The target is the bacterial quinol monooxygenase YgiN.

Target sequence: MIKVIAKSFPKEGKVENILELSKELVKETLKENGCIKYEMYQDIKDPNVLIMIEEWETIEDLNSHMASEHFKRIVPKIGEYREKDSEISVCKKLI

Starting nanobody, numbered sequentially along the chain: DVQLVESGGGLVQPGGSLRLSCAASESLAGISMMAWYRQGPGEQRELVAVIFLSGIANYADSVKGRFTISRDNAKNMVYLLMSNLRPEDTAVYYCNRVGYNPWGQGTQVTVSS

This is the structural model for those sequences.
């Protein structure tokens, strides 16, 4: 099992634009083989920080996600609303 | 936009090696993920390798142990060293900033005996 924590930094005033695009991304991603969890959160103290929490059965499932049609179509559109690249941690569970 | 130019493809025999290069128009220092994808005839584009800003890399099972991705952030370059090439590695190879447009034109790799 692979956990991904992707922290995103929206441009000022653009959180809603990212949320709207993210609804379709989440819907399609949850249909993928090996997607266990795909959920977006907002930092309580900093509403301009969005966090995607992902769980994948295997690294290959994560690789397939990054090559999927919905990823290649939607994620670049989300990127236009980001201030800078997301900070991404790809983790294995230890405890 | 970061423009990407792939090079280094060609015709190679099975078991051979190639090094693909990807030149970026801007600094890679703030770019979280760079990747090589490939697309064979009539197929969907698949992820081959991804390298994170930390230098950690992940590979498709089909190329693990044979391909090595690297990045040189000072030179704005990403590389794919391919060894022990097989006919099924025949494809157009694309470098990409994961999750962004545009894509480059790609570089053709043909593995044929």
């Amino acid at each position: 099992m692979i956990k991904v924590i992707a922290k995103s930094f929206p441009k000022e005033g653009k959180v809603e634009n990212i949320l709207e695009l993210s609804k379709e991304l989440v819907k399609e991603t949850l249909k993928e083989n090996g997607c266990i969890k795909y959920e977006m959160y907002q930092d309580i103290k900093d509403p301009n920080v969005l966090i995607m929490i992902e769980e994948w059965e295997t690294i290959e499932d994560l690789n397939s996600h990054m090559a999927s049609e919905h990823f290649k179509r939607i994620v670049p559109k989300i990127g236009e609303y980001r201030e800078k690249d997301s900070e991404i941690s790809v983790c294995k569970k230890l405890i | 936009d970061v423009q990407l130019v792939e090079s280094g493809g060609g015709l190679v025999q099975p078991g051979g090696s190639l090094r693909l290069s990807c030149a970026a128009s801007e600094s890679l220092a703030g770019i979280s993920m760079m990747a090589w994808y490939r697309q064979g005839p009539g197929e969907q584009r698949e992820l081959v390798a991804v390298i994170f800003l930390s230098g950690i890399a992940n590979y498709a099972d089909s190329v693990k142990g044979r391909f090595t991705i690297s990045r040189d952030n000072a030179k704005n370059m990403v590389y794919l060293l391919m060894s022990n090439l097989r006919p099924e590695d025949t494809a157009v190879y694309y470098c990409n900033r994961v999750g962004y447009n545009p894509w480059g034109q790609g570089t053709q790799v043909t593995v044929s005996s």

Every structure and outcome here is computed, not measured.

The first mutant pairs p.Ser32Asp in the binder's CDR1 with p.Tyr100Lys in CDR3. Ser32 hydrogen-bonds to target Asp85 and Ser86, while Tyr100 rests on target Gly79 and hydrogen-bonds to Arg82 and Asp85. This variant is predicted to engage the target far less strongly than the starting design, our first baseline. No reliable bound structure emerges. A negative charge beside Asp85 may be to blame, though either edit could contribute.

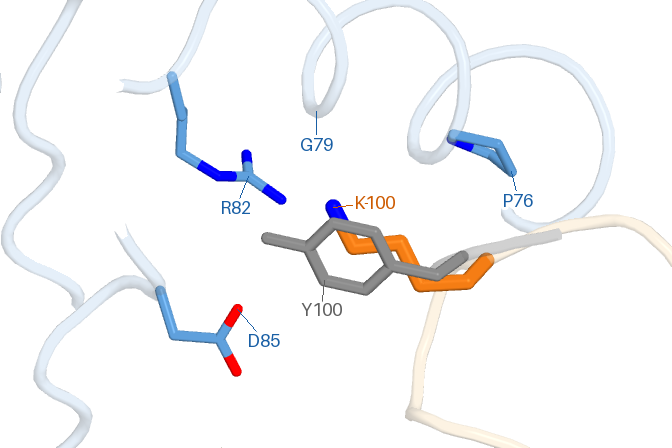
The p.Tyr100Lys edit laid onto the earlier pose, with the old side chain gray, the new one orange, and target Pro76, Gly79, Arg82 and Asp85 blue. Only one of the repeated predictions is pictured each time, with dashes for its possible hydrogen bonds; the text follows the consensus of the predictions, so the two can differ.

Next, p.Phe52Tyr changes a CDR2 ring that lies against target Val90, and p.Tyr100His shrinks the ring that reaches target Arg82 and Asp85. Carrying both, the binder is expected to attach much less firmly. Its placement is uncertain, so contacts cannot tell us why.

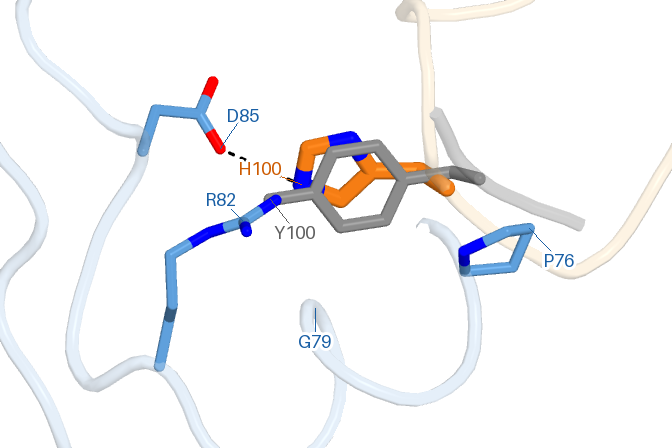
The p.Tyr100His edit beside target Pro76, Gly79, Arg82 and Asp85.

Another mutant combines p.Phe52Tyr, at the contact with target Val90, and p.Ala29Ser, at a CDR1 position with no steady partner. Once these are made, the modelled binder holds the target far more loosely. It finds no convincing pose, and the effects of the two added hydroxyls cannot be separated.

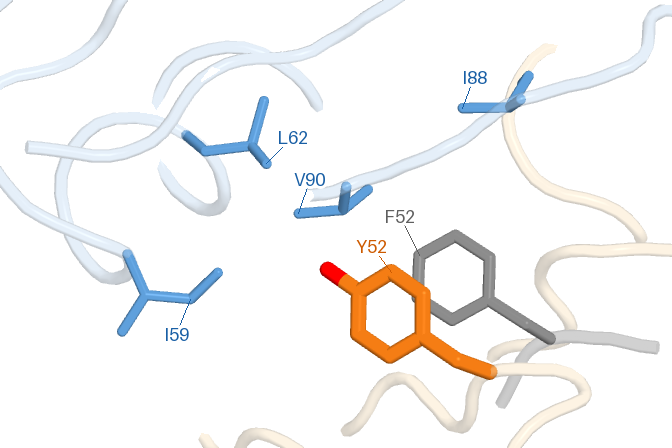
The p.Phe52Tyr edit with target Ile59, Leu62, Ile88 and Val90.

In CDR3, p.Val98Ile adds one carbon to a side chain nestled against target Phe71. The bottom line is much poorer predicted binding. There is no dependable structure to inspect, but the fit against this helix may leave little spare room.

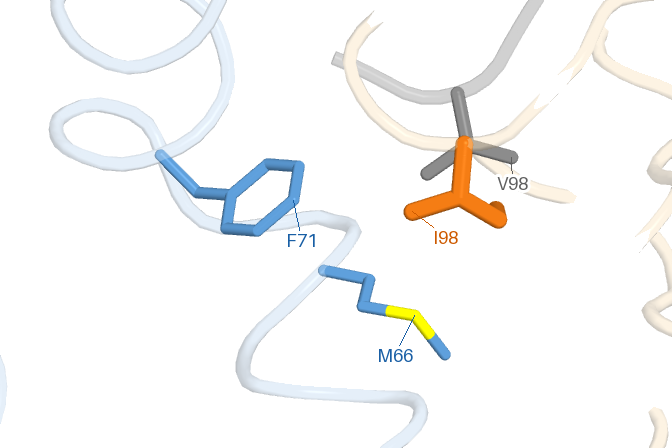
The p.Val98Ile edit near target Met66 and Phe71.

Two CDR2 edits follow, p.Leu53Lys and p.Tyr59Gly. Leu53 has no lasting target contact, and Tyr59 only grazes target Glu60 and Asn63. Predicted binding improves, and this mutant becomes the baseline. Neither new residue adds a contact, but binder Met33 now meets target Met66, and binder Asn58 hydrogen-bonds to target Asn63. Perhaps the pair lets neighbouring residues settle closer to that helix.

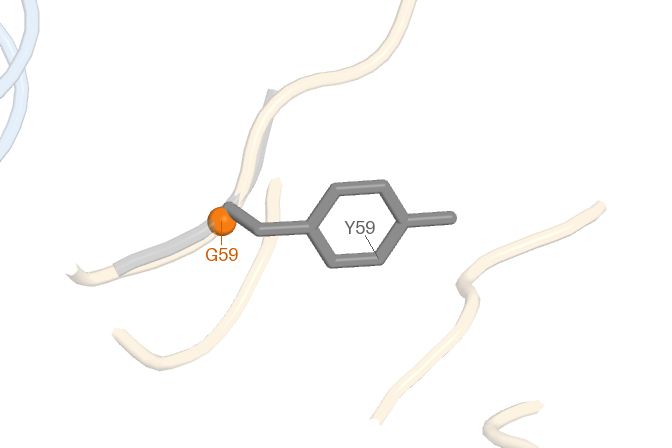
The p.Tyr59Gly edit, with no target residue near enough to draw.

In CDR1, p.Ile31Arg comes with p.Met33Leu. Ile31 brushes target Asp85, while Met33 sits against target Met66 and Ile88. The variant is computed to engage far less strongly than the baseline and cannot be placed with confidence. Branched leucine may fit poorly where flexible methionine lay, although the bulky arginine is also a suspect.

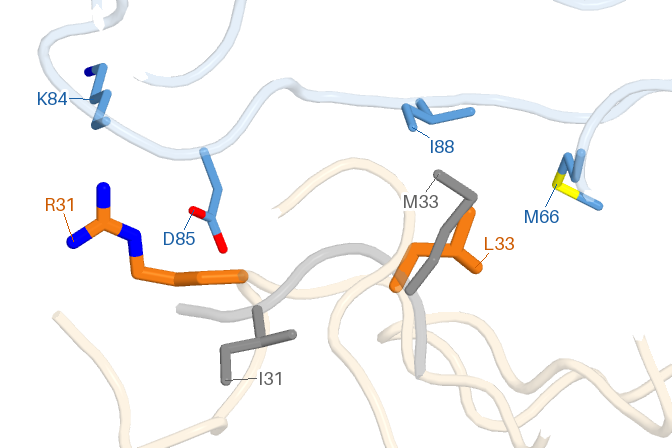
The p.Met33Leu and p.Ile31Arg edits with target Met66, Lys84, Asp85 and Ile88.

The edit p.Gly99Arg puts a long, charged side chain where CDR3 only skims target Phe71, Val75 and Pro76. Carrying it, the binder is predicted to attach less firmly. Arg99 leans on target Val75 and Ile88 and hydrogen-bonds to Ser86, with a backbone hydrogen bond to Arg82. Binder Ser32 gains contacts with target Asp85 and Ile88 but loses its bond to the Ser86 backbone. That loss, and the positive charge now close to target Arg82, may outweigh the gains.

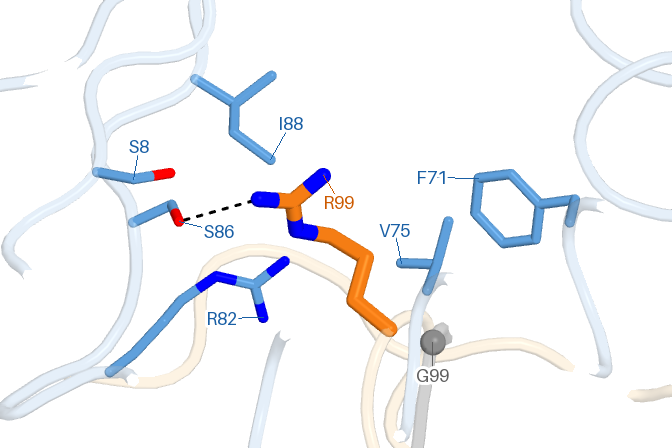
The p.Gly99Arg edit among target Ser8, Phe71, Val75, Arg82, Ser86 and Ile88.

The next mutant carries p.Gly30Ser and p.Ser32His. Gly30 lightly touches target Asp85, and Ser32 hydrogen-bonds to both Asp85 and Ser86. With these in place, the binder is expected to bind far more loosely. Ser30 remains peripheral. His32 keeps the backbone bond with Asp85 and lies against target Ser86 and Glu87, but no longer bonds to the Ser86 backbone. Ring packing may be a poor substitute for serine's small, well-placed hydroxyl.

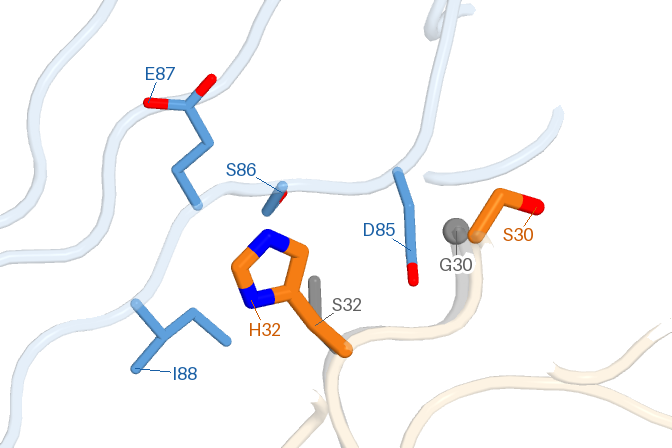
The p.Ser32His and p.Gly30Ser edits along target Asp85, Ser86, Glu87 and Ile88.

With p.Gly30Arg and p.Arg97His, both edits face target Asp85: Gly30 scarcely reaches it, whereas Arg97 in CDR3 forms a salt bridge with it. The verdict is much poorer predicted binding, with no trustworthy pose. Histidine is shorter and mostly neutral, so it probably cannot keep the bridge, though Arg30 may also interfere.

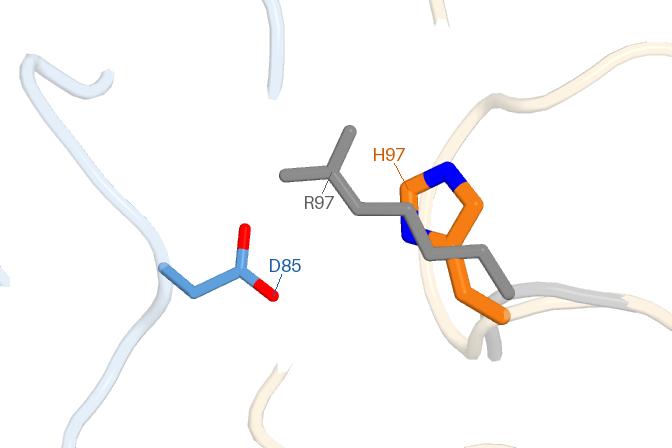
The p.Arg97His edit laid onto the earlier pose, beside target Asp85.

Then come p.Gly30Phe and p.Ser32Lys, replacing the glycine at the edge of target Asp85 and the serine bonded to Asp85 and Ser86. Modelled binding worsens sharply, and no clear complex forms. Lysine might seem a natural partner for aspartate, but two large side chains may crowd this close approach.

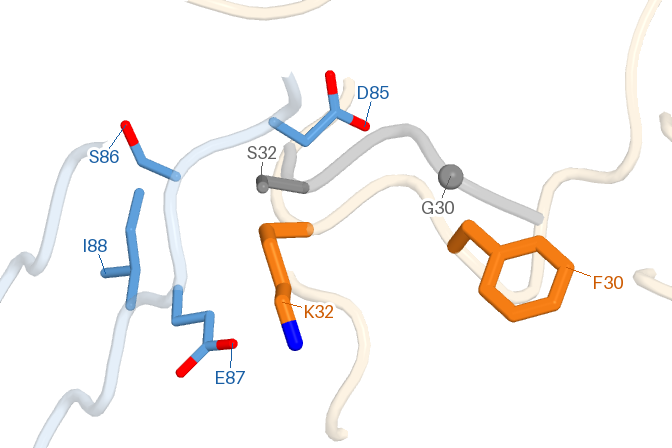
The p.Ser32Lys and p.Gly30Phe edits with target Asp85, Ser86, Glu87 and Ile88.

The edit p.Val98Ile returns on the current baseline, where Val98 contacts both target Met66 and Phe71. The variant is predicted to engage far less strongly than the baseline, again without a reliable pose. The same result in two backgrounds suggests a space sized for valine.

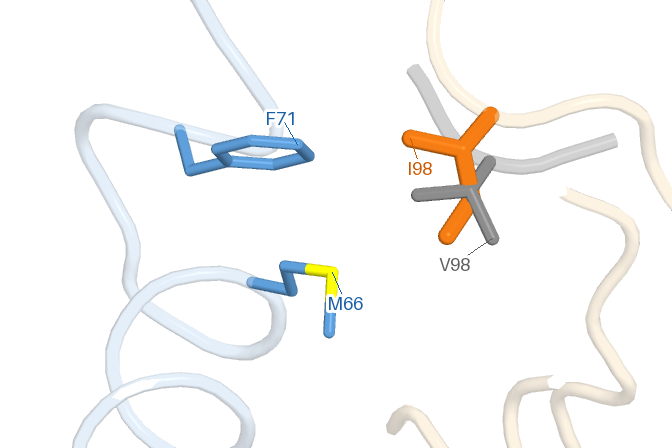
The p.Val98Ile edit facing target Met66 and Phe71.

Next are p.Asn58Ala and p.Gly99Val. Asn58 touches target Ile59 and hydrogen-bonds to Asn63, while Gly99 passes close to target Phe71, Val75 and Pro76. Carrying both edits, the binder is expected to attach much less firmly, and its position is unresolved. Removing the amide, crowding the CDR3 turn, or both could explain it.

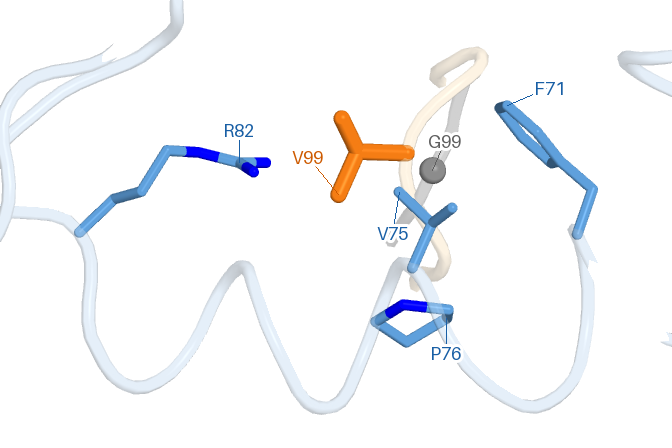
The p.Gly99Val edit laid onto the earlier pose, with target Phe71, Val75, Pro76 and Arg82.

Another mutant joins p.Ile31Ala to p.Tyr100His. Ile31 makes only glancing contact with target Asp85, while Tyr100 lies on target Gly79 and Asp85 and bonds to Arg82 and Asp85. Once both are made, the binder is predicted to bind more tightly, giving a new baseline. Ala31 still just brushes Asp85, and His100 keeps only a hydrogen bond to it. The contacts don't explain the gain, and since His100 earlier appeared in a losing pair, context seems to matter.

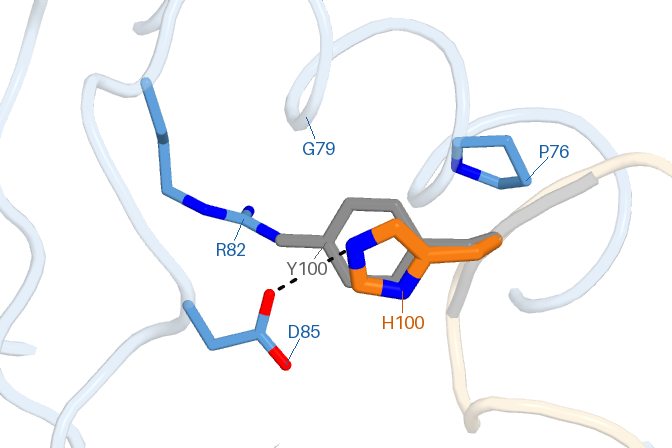
The p.Tyr100His edit with target Pro76, Gly79, Arg82 and Asp85.

The pair p.Gly59Asp and p.Arg97Lys alters a glycine near target Glu60 and Asn63 and the arginine bridging to target Asp85. The bottom line is poorer predicted binding. Lys97 keeps the salt bridge, but binder Ser32 and His100 both lose hydrogen bonds to Asp85. Arginine may organise that network better, and Asp59, grazing target Glu60, may add repulsion.

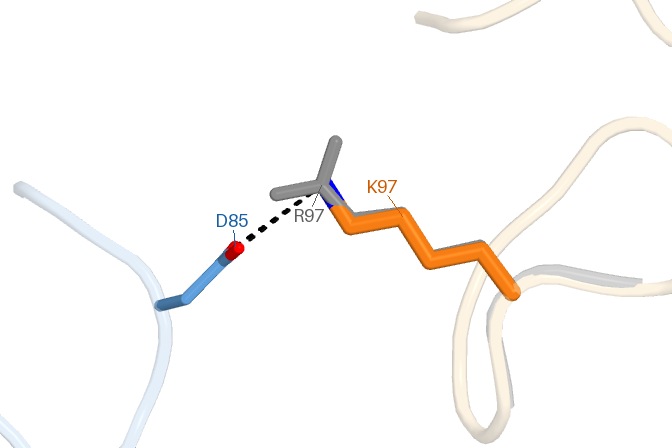
The p.Arg97Lys edit next to target Asp85.

On its own, p.Gly99Asp places an acid where glycine skims target Phe71, Val75 and Pro76. Computed binding worsens greatly, leaving no credible pose. Together with the arginine and valine mutants, this suggests the loop needs glycine's small size or backbone freedom.

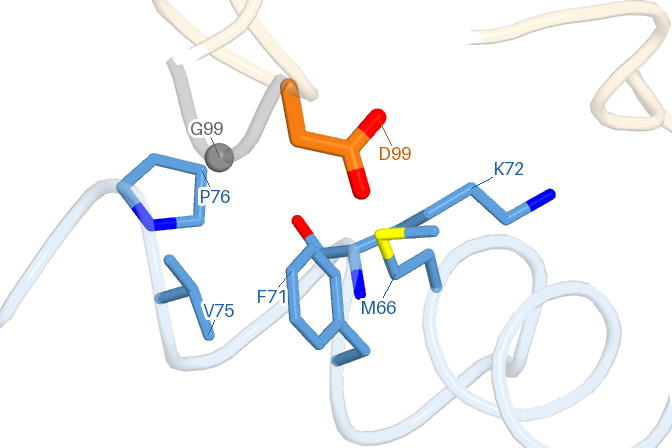
The p.Gly99Asp edit among target Met66, Phe71, Lys72, Val75 and Pro76.

The edits p.Arg97His and p.Gly99Ala change the salt-bridge partner of target Asp85 and that same glycine by the target helix. This variant is predicted to engage far less strongly than the baseline. No firm placement emerges, but a lost charge and a crowded turn are both plausible causes.

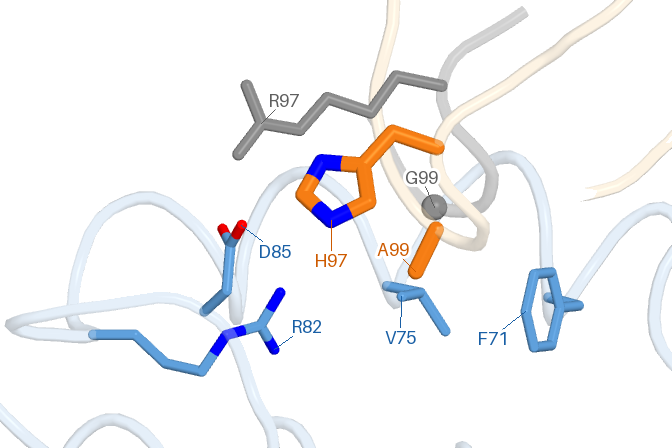
The p.Gly99Ala and p.Arg97His edits with target Phe71, Val75, Arg82 and Asp85.

Now p.Phe52Tyr is tried alone, on the ring that rests against target Val90. Carrying it, the binder is expected to attach more firmly, and the edit is kept. Tyr52 still lies on Val90, and no new contact accounts for the gain. The earlier losses with this edit may reflect its companion edits or the older background.

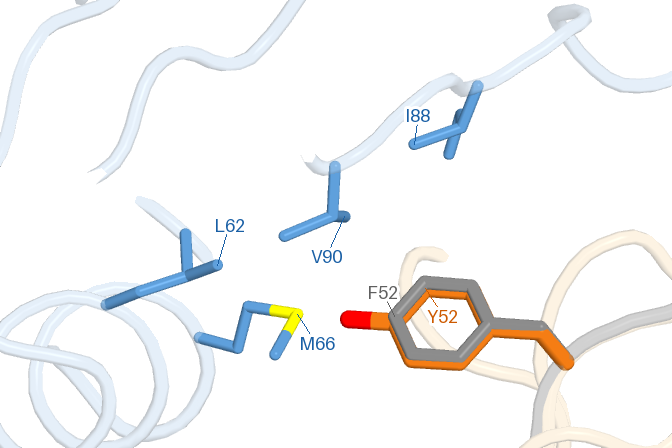
The p.Phe52Tyr edit near target Leu62, Met66, Ile88 and Val90.

That mutant is the best design overall, combining p.Ile31Ala, p.Phe52Tyr, p.Leu53Lys, p.Tyr59Gly and p.Tyr100His. Its interface is modelled with confidence, and its predicted binding is far better than the starting design's.

Final sequence: DVQLVESGGGLVQPGGSLRLSCAASESLAGASMMAWYRQGPGEQRELVAVIYKSGIANGADSVKGRFTISRDNAKNMVYLLMSNLRPEDTAVYYCNRVGHNPWGQGTQVTVSS

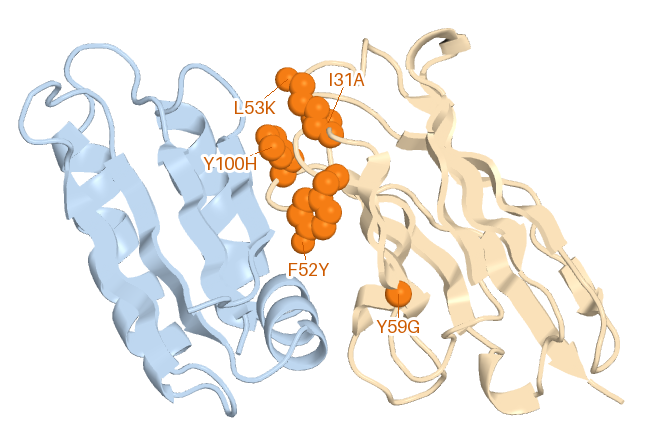
The final complex, with the target pale blue, the binder pale orange, and side chains that differ from the start as orange spheres.

So what does YgiN want? At its Asp85 and Ser86 loop, the predictions favor a precise polar network from the binder: a small serine at 32, arginine at 97 for the salt bridge, and a hydrogen-bonding ring at 100, histidine in the best design. They also favor closely fitted packing, with binder Met33 on target Met66 and Ile88, binder Val98 on target Met66 and Phe71, and binder Tyr52, in this background, on target Val90. Along the target's helices, binder Tyr37 and Asn58 supply hydrogen bonds, while Leu47, Asn101 and Trp103 add packing.

The predictions argue against enlarging binder Val98 or giving Gly99 a side chain. Less directly, because those edits came in pairs, they discourage bulky or charged residues at 32 and replacing Arg97. They favor leaving that core intact and exploring around its edges, at positions such as 31, 53 and 59.